# Side-chain substitutions in a minibinder for a DUF2147 protein

Our target is a DUF2147 domain-containing protein from Paracoccaceae: MKLKTAVAALIAALTSAAAATADPTGLWKTEANDEGSYLVVDIGPCADRLCGVIVDARDKAGISRESYENLGRQIITDMAPDGANKWDDGEIWAPDEDKTYSASMELNGDVLEVEGCLLVFCRGQNWTRAE

We start from this 90-residue minibinder: SLDFNFKEIFETDKDGNDILIIEVPGGDPKYILAFFLRLKKALKKQDKKNARRGNKKRITSVELYIEDGIWKIRVTFNDGSITTVILLVQ

The predicted pose of the binder on its target:
Amino acid sequence: MKLKTAVAALIAALTSAAAATADPTGLWKTEANDEGSYLVVDIGPCADRLCGVIVDARDKAGISRESYENLGRQIITDMAPDGANKWDDGEIWAPDEDKTYSASMELNGDVLEVEGCLLVFCRGQNWTRAE
Amino acid sequence: SLDFNFKEIFETDKDGNDILIIEVPGGDPKYILAFFLRLKKALKKQDKKNARRGNKKRITSVELYIEDGIWKIRVTFNDGSITTVILLVQ
């Protein structure tokens, strides 16, 4: 009678360490303006992309403003993965201008480089973790 | 006031069309033409990239002209919108 019992000696294969994908989610401080004021943006998933919502507006001392009309507004829209530490094909809304630019992001350590573009001309900001 | 903006070189005219102001080092026509040709090539490349990403807004013309002594570039799109690039001589 032929042996039908499979030898279940499964040796766990050495899992190769894949390079970690950078994680841009969480709370970010925008660059401060000339008065030292800035926004806090909560970046998180929106479907298979990333979006960002304004969750605070702070003065130069880091004190939340008493009121800010754009709290809860989406400032970053639909950033698509474009590599391990890059996102592209999104939009960024500039609140004071009330103007939307095409957008991209790159995460380098604890700095998120955020760009808004018109045609082929771009301006960027460096955002930092708010925690 | 403004906690965040990109408007150093980006403006909007009274009709809602985009205006882009670009500083150039001088008004020498040879330099202006060279800049225009580089910009047109870059715009063509970006337009093709956007089309591959599914963007239906396409550039239909890119024109260099002078208006009131100021070099300008008009970018026209298939939806009838226009972007004006103003070359500010420094």

Every binding verdict here is a prediction drawn from a modelled interface, so structures and outcomes alike are computed, not measured.

Let's look at the site. In the starting model, the binder's first helix and several strands gather around a hydrophobic stretch of the target: Leu118, Leu119, Val120 and Phe121. Nearby, the target offers Tyr101, the positive Lys99 and Arg123, and the negative Asp88 and Asp89. The binder's N-terminal loop extends toward target Ile92 and Glu97.

Each mutant is made from the best design so far, which we call the reference, and is compared with it. Substitutions always refer to the binder.

## 1. N5G+L20I

Binder Asn5, in the N-terminal loop, rests against target Glu97, while Leu20, on the second strand, touches target Phe121. The predicted binding call for this pair is essentially unchanged, so the start remains our reference.

The pose shifts. Gly5 makes a backbone hydrogen bond to target Glu97 and Ile20 adds target Leu118 and Leu119, but binder Phe10 loses target Tyr101 and Phe121. Gains and losses may cancel, though we cannot separate the two substitutions here.

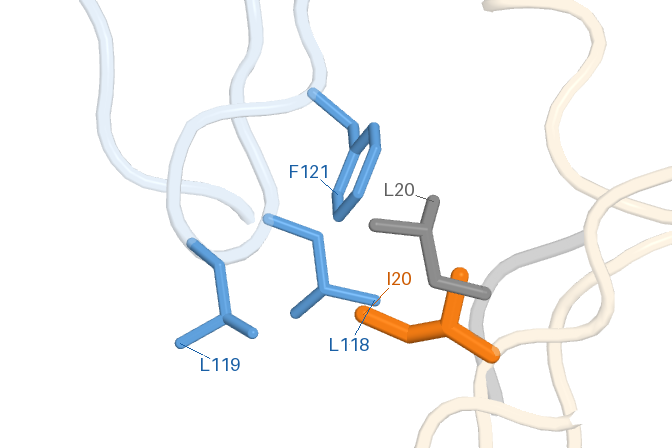
L20I beside target Leu118, Leu119 and Phe121, with the old side chain gray, the new one orange and target residues blue. Here and below, any dashes link polar atoms that lie close in one sampled model; the discussion ignores those that don't recur across predictions.

## 2. E8P

Binder Glu8, a loop residue, only grazes target Arg123. With E8P in place, predicted binding rises, and this mutant becomes the reference.

The binder resettles, with Pro8 lying against target Phe121 and Arg123. Proline restricts the backbone and offers a compact nonpolar ring, so it may steady the loop while adding packing surface.

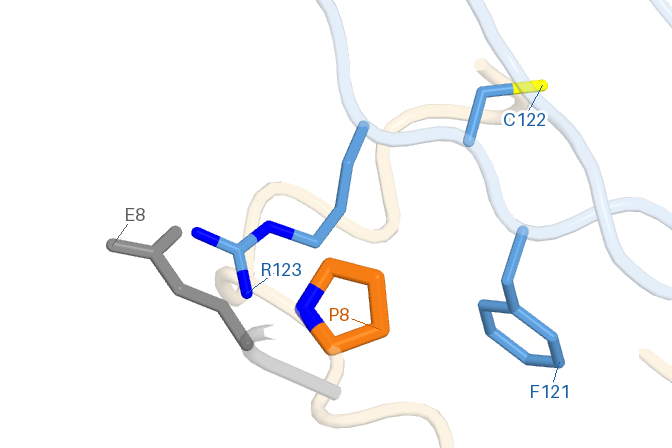
E8P near target Phe121, Cys122 and Arg123, with the old binder laid onto the new pose.

## 3. D18L

On the binder's second strand, Asp18 forms a salt bridge with target Lys99 and touches Leu118. The binder bearing D18L is predicted to engage the target far less tightly than the reference does.

In a shifted pose, Leu18 contacts target Leu118 and Phe121, but the salt bridge is gone. So are binder Thr12's hydrogen bond to target Lys99 and binder Leu20's contacts with target Leu118 and Leu119. Extra hydrophobic surface apparently cannot repay those losses.

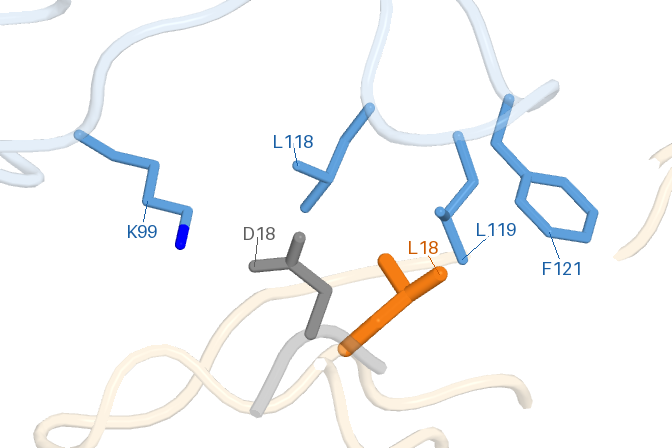
D18L with target Lys99, Leu118, Leu119 and Phe121.

## 4. L43Y

Leu43, on the binder's first helix, sits against target Leu119 and Val120. With L43Y in place, modelled binding is much weaker than for the reference.

No reliable arrangement of the complex emerges, so we have no new contacts to read. Tyrosine is plausibly too long, or too polar at its tip, for this aliphatic patch.

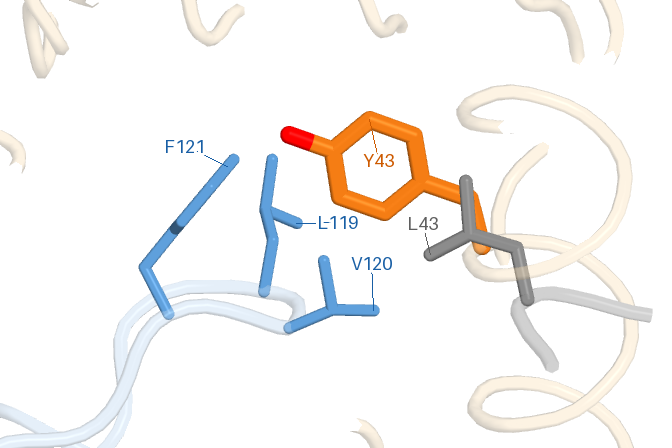
L43Y with target Leu119, Val120 and Phe121.

## 5. D18E

Binder Asp18, which pairs with target Lys99 and touches Leu118, now grows by one methylene. Once D18E is introduced, the design becomes a weaker binder in the prediction.

Glu18 keeps both contacts, but the pose moves. Binder Thr12 loses its hydrogen bond to target Lys99, and binder Arg53 its salt bridge to target Asp88. Charge alone seems insufficient: the longer side chain may hold the partners at a less suitable spacing.

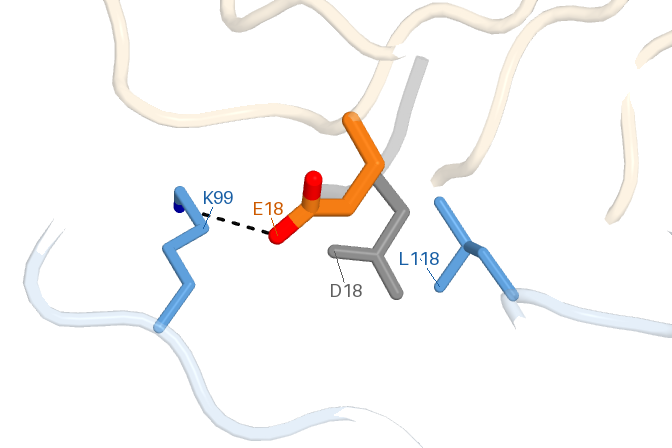
D18E with target Lys99 and Leu118.

## 6. L39Y

Leu39, also on the binder's first helix, leans on target Phe121. For L39Y, the computed binding call is greatly weakened relative to the reference.

The binder cannot be placed with confidence, so any explanation is tentative. Aromatic rings often pair well, but the space beside target Phe121 may fit leucine and exclude a bulky ring.

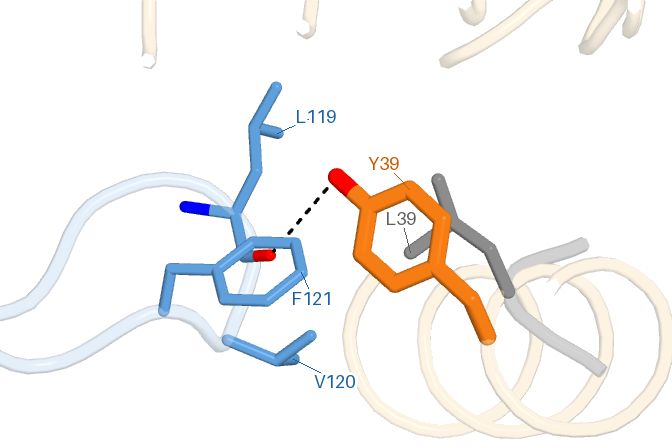
L39Y with target Leu119, Val120 and Phe121.

## 7. F10L

Phe10, on the binder's first strand, spans target Tyr101, Leu118, Cys122 and Arg123. With F10L in place, predicted binding falls.

The pose shifts, and Leu10 keeps target Tyr101 and Leu118 and picks up Lys99, but lets go of Cys122 and Arg123. Binder Thr12 loses its hydrogen bond, and the N-terminal loop rearranges its contacts. The broad, flat ring probably fills this surface better than a branched chain can.

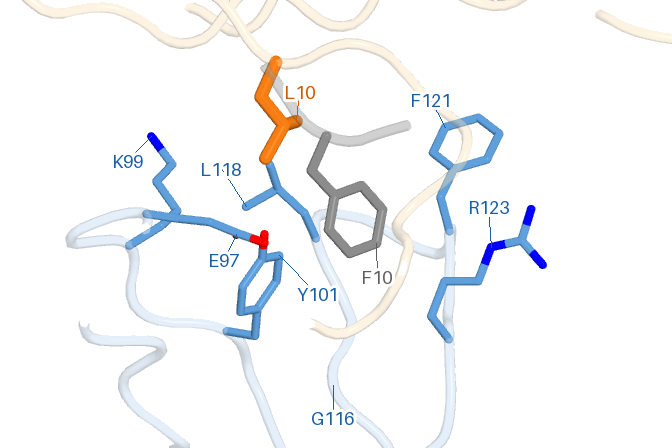
F10L among target Lys99, Tyr101, Leu118, Phe121 and Arg123.

## 8. P8I

In the binder's loop, Pro8 touches target Phe121 and Arg123. The binder bearing P8I is expected to engage the target less tightly than the reference does.

Ile8 retains only the contact with target Phe121. Since isoleucine is amply hydrophobic, proline's advantage likely comes from its shape or its restraint of the backbone. We keep Pro8.

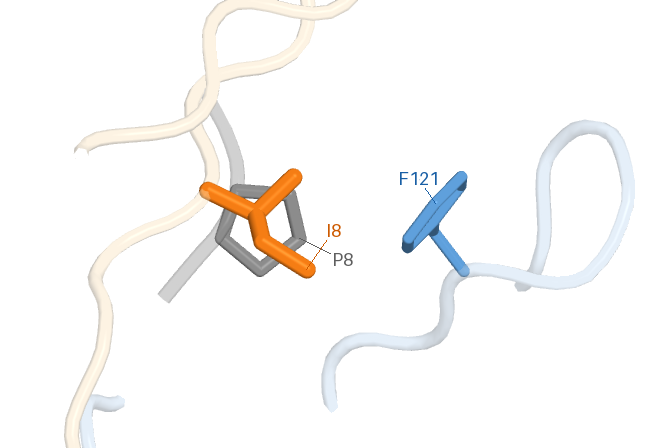
P8I beside target Phe121, with the old binder laid onto the new pose.

## 9. E11V+L39F

Binder Glu11, on the first strand, just brushes target Lys99, and the helical Leu39 meets target Phe121. With E11V+L39F in place, predicted binding is far weaker than for the reference.

The model gives no trustworthy pose, and neither substitution is tested alone. The result echoes L39Y and fits the idea that a ring crowds position 39, but Val11 could contribute too.

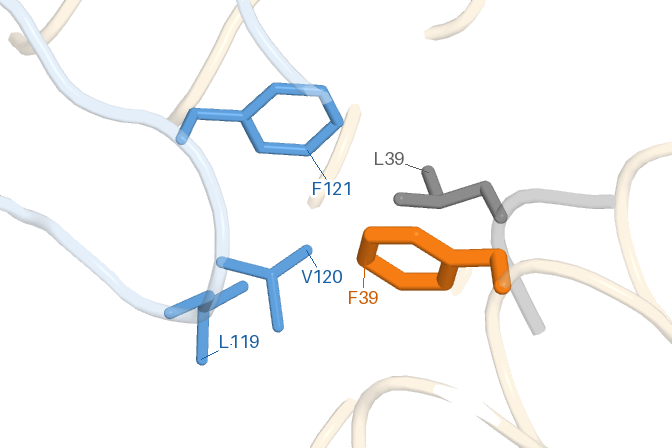
L39F with target Leu119, Val120 and Phe121.

## 10. L20I

In the current reference, binder Leu20 reaches from the second strand to target Leu118, Leu119 and Phe121. Once L20I is introduced, the design is predicted to become a tighter binder. Our reference now carries E8P+L20I.

Ile20 touches the same residues, while binder Val85 gains target Phe121 and binder Thr12 loses its hydrogen bond. The contacts do not clearly explain the gain, though beta-branched isoleucine suits strands and may refine the fit. Recall that L20I brought no net benefit alongside N5G and without Pro8, so context seems to matter.

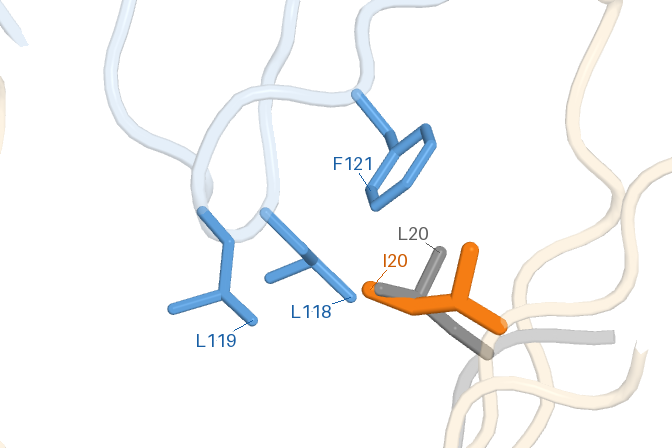
L20I with target Leu118, Leu119 and Phe121.

## 11. D18I

We return to binder Asp18, with its salt bridge to target Lys99 and its contact with Leu118. The predicted binding call for D18I is weakened relative to the reference.

Ile18 still touches target Leu118 but cannot pair with the lysine. Although isoleucine is comfortable in a strand, this position appears to need a short acidic side chain.

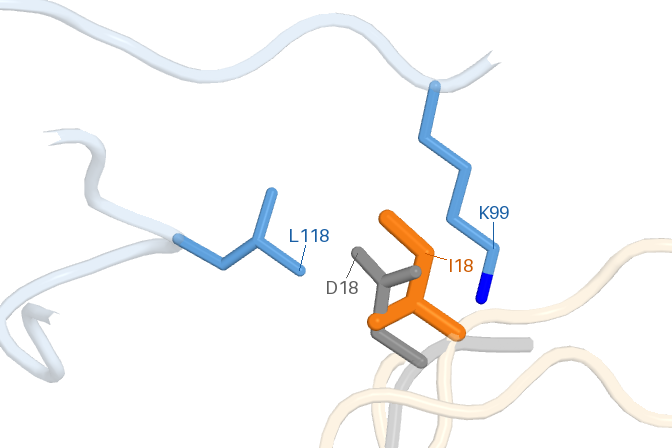
D18I with target Lys99 and Leu118.

## 12. F10M

Binder Phe10 now contacts target Tyr101, Leu118, Phe121, Cys122 and Arg123. With F10M in place, computed binding falls sharply.

Met10 reaches all the same residues, so the contacts alone do not account for the drop. Perhaps a slim, flexible chain touches these neighbours without filling the space between them as a rigid ring does.

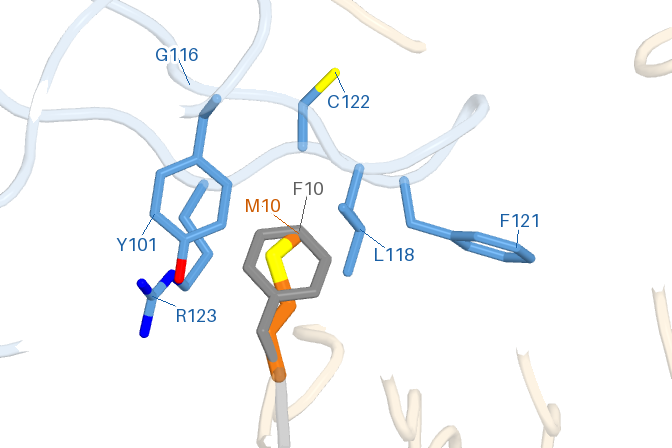
F10M among target Tyr101, Leu118, Phe121, Cys122 and Arg123.

## 13. Q46L+N55K

Gln46, on the binder's first helix, touches target Val120, while binder Asn55, in a loop, has no lasting contact with the target. The binder bearing Q46L+N55K is predicted to engage the target more tightly than the reference does, and we carry both substitutions forward.

Leu46 covers target Leu119 and Val120, and Lys55 forms a salt bridge with target Asp89. Elsewhere, binder Pro8, Thr12 and Phe35 gain contacts with target Arg123, Lys99 and Phe121, respectively, while binder Leu43 loses target Val120. Both new side chains suit their surroundings, nonpolar against nonpolar and positive against negative, but we cannot credit either alone.

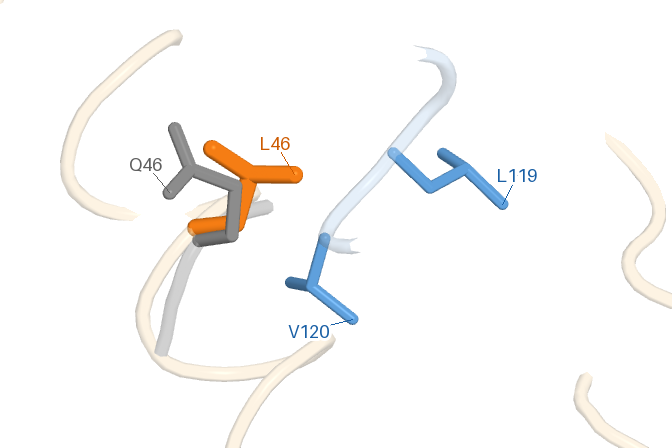
Q46L with target Leu119 and Val120.

## 14. V85N

Val85, on the binder's fifth strand, lies against target Phe121. With V85N in place, modelled binding is weaker than for the reference.

Asn85 scarcely reaches that ring. Binder Phe4 and Pro8 lose target Val120 and Cys122, respectively, although binder Leu43 regains Val120. A polar amide is probably a poor replacement for valine's methyl groups in this hydrophobic setting.

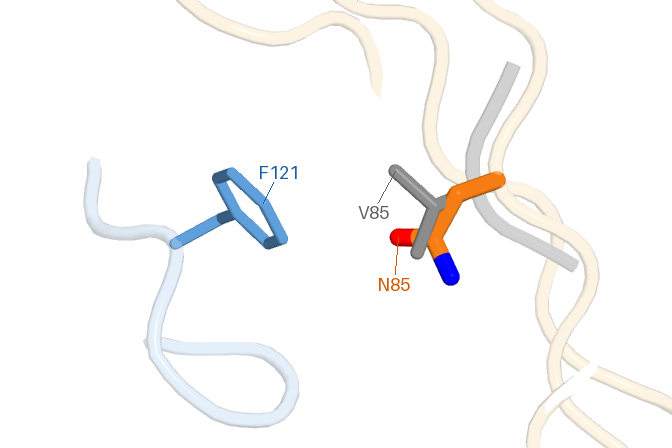
V85N beside target Phe121.

## 15. I22W

Ile22, on the binder's second strand, is another neighbour of target Phe121. Once I22W is introduced, the design is predicted to be neither a clearly tighter nor a clearly weaker binder, so we keep Ile22.

Trp22 preserves the contact, and target Val120 trades binder Phe4 for Ala42 and Leu43. There seems to be room for a large ring here, but little reward for it.

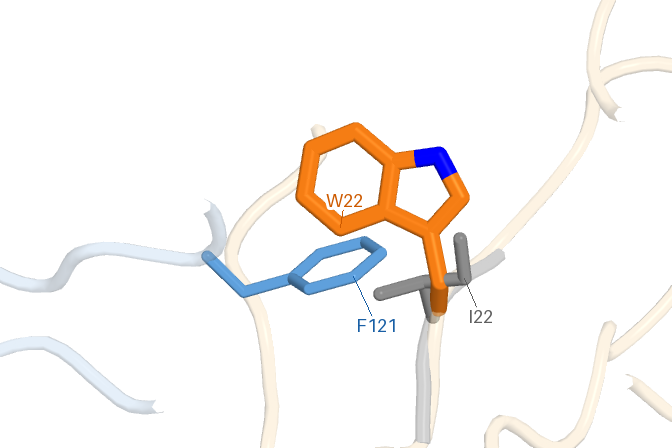
I22W beside target Phe121.

## 16. D18I

Now D18I is applied to the reference that includes Q46L+N55K, where binder Asp18 still pairs with target Lys99 and touches Leu118. The computed binding call is again weakened.

As before, Ile18 keeps target Leu118 and forfeits the salt bridge. The repeat suggests that this charge pair matters even with another salt bridge added elsewhere.

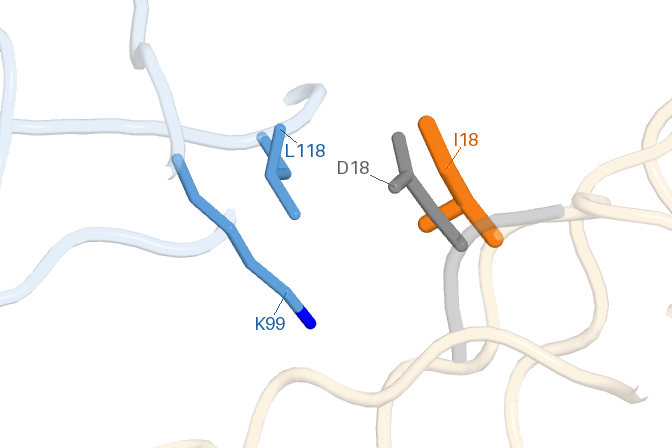
D18I beside target Lys99 and Leu118.

## 17. F10L

In this same reference, binder Phe10 rests on target Tyr101, Leu118, Phe121 and Arg123. With F10L in place, predicted binding falls steeply.

Leu10 holds only target Tyr101 and Leu118. Binder Pro8 also loses target Cys122, and binder Phe35 loses target Phe121. Taken with the earlier leucine and methionine mutants, this points to the size and shape of the aromatic ring.

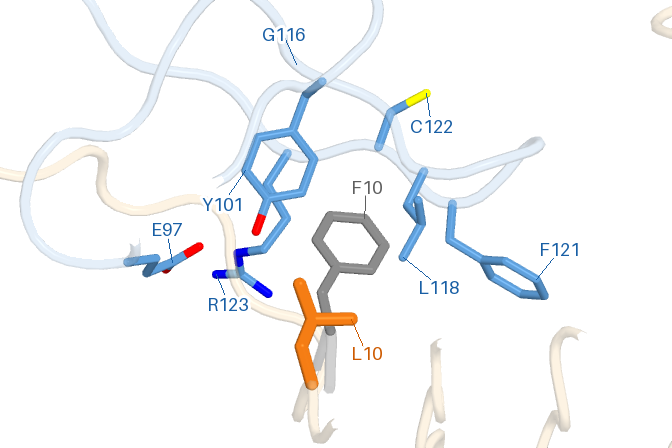
F10L among target Tyr101, Leu118, Phe121, Cys122 and Arg123.

## What this target wants

The best design overall carries E8P+L20I+Q46L+N55K and is predicted to bind far better than the start, with a confidently modelled interface.

Here is its sequence: SLDFNFKPIFETDKDGNDIIIIEVPGGDPKYILAFFLRLKKALKKLDKKNARRGKKKRITSVELYIEDGIWKIRVTFNDGSITTVILLVQ

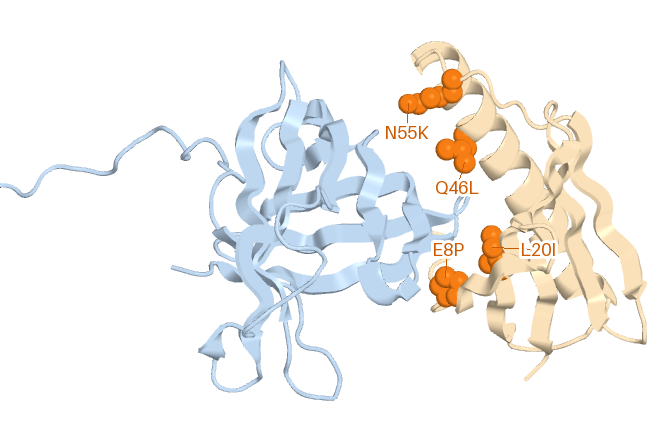
The whole final complex, with the target pale blue, the binder pale orange and the side chains that differ from the start as orange spheres.

The predictions favor a closely fitted hydrophobic surface around target Leu118 through Phe121. On the binder's strands, that means aromatic Phe10, beta-branched Ile20 and nonpolar Val85. On its helix, it means leucines at 39 and 43, and in its N-terminal loop, Pro8 against target Phe121 and Arg123.

Around that core, they favor complementary charges. The binder's short Asp18 pairs with target Lys99, while binder Lys49, Arg53 and Lys55 face target Asp88 and Asp89. Binder Lys55 and Leu46 are supported only as a pair, and positions 49 and 53 are never varied.

As for what to avoid, the predictions argue against tyrosine at binder positions 39 and 43, leucine or methionine at 10, isoleucine at 8, a polar amide at 85, and a longer or nonpolar side chain at 18.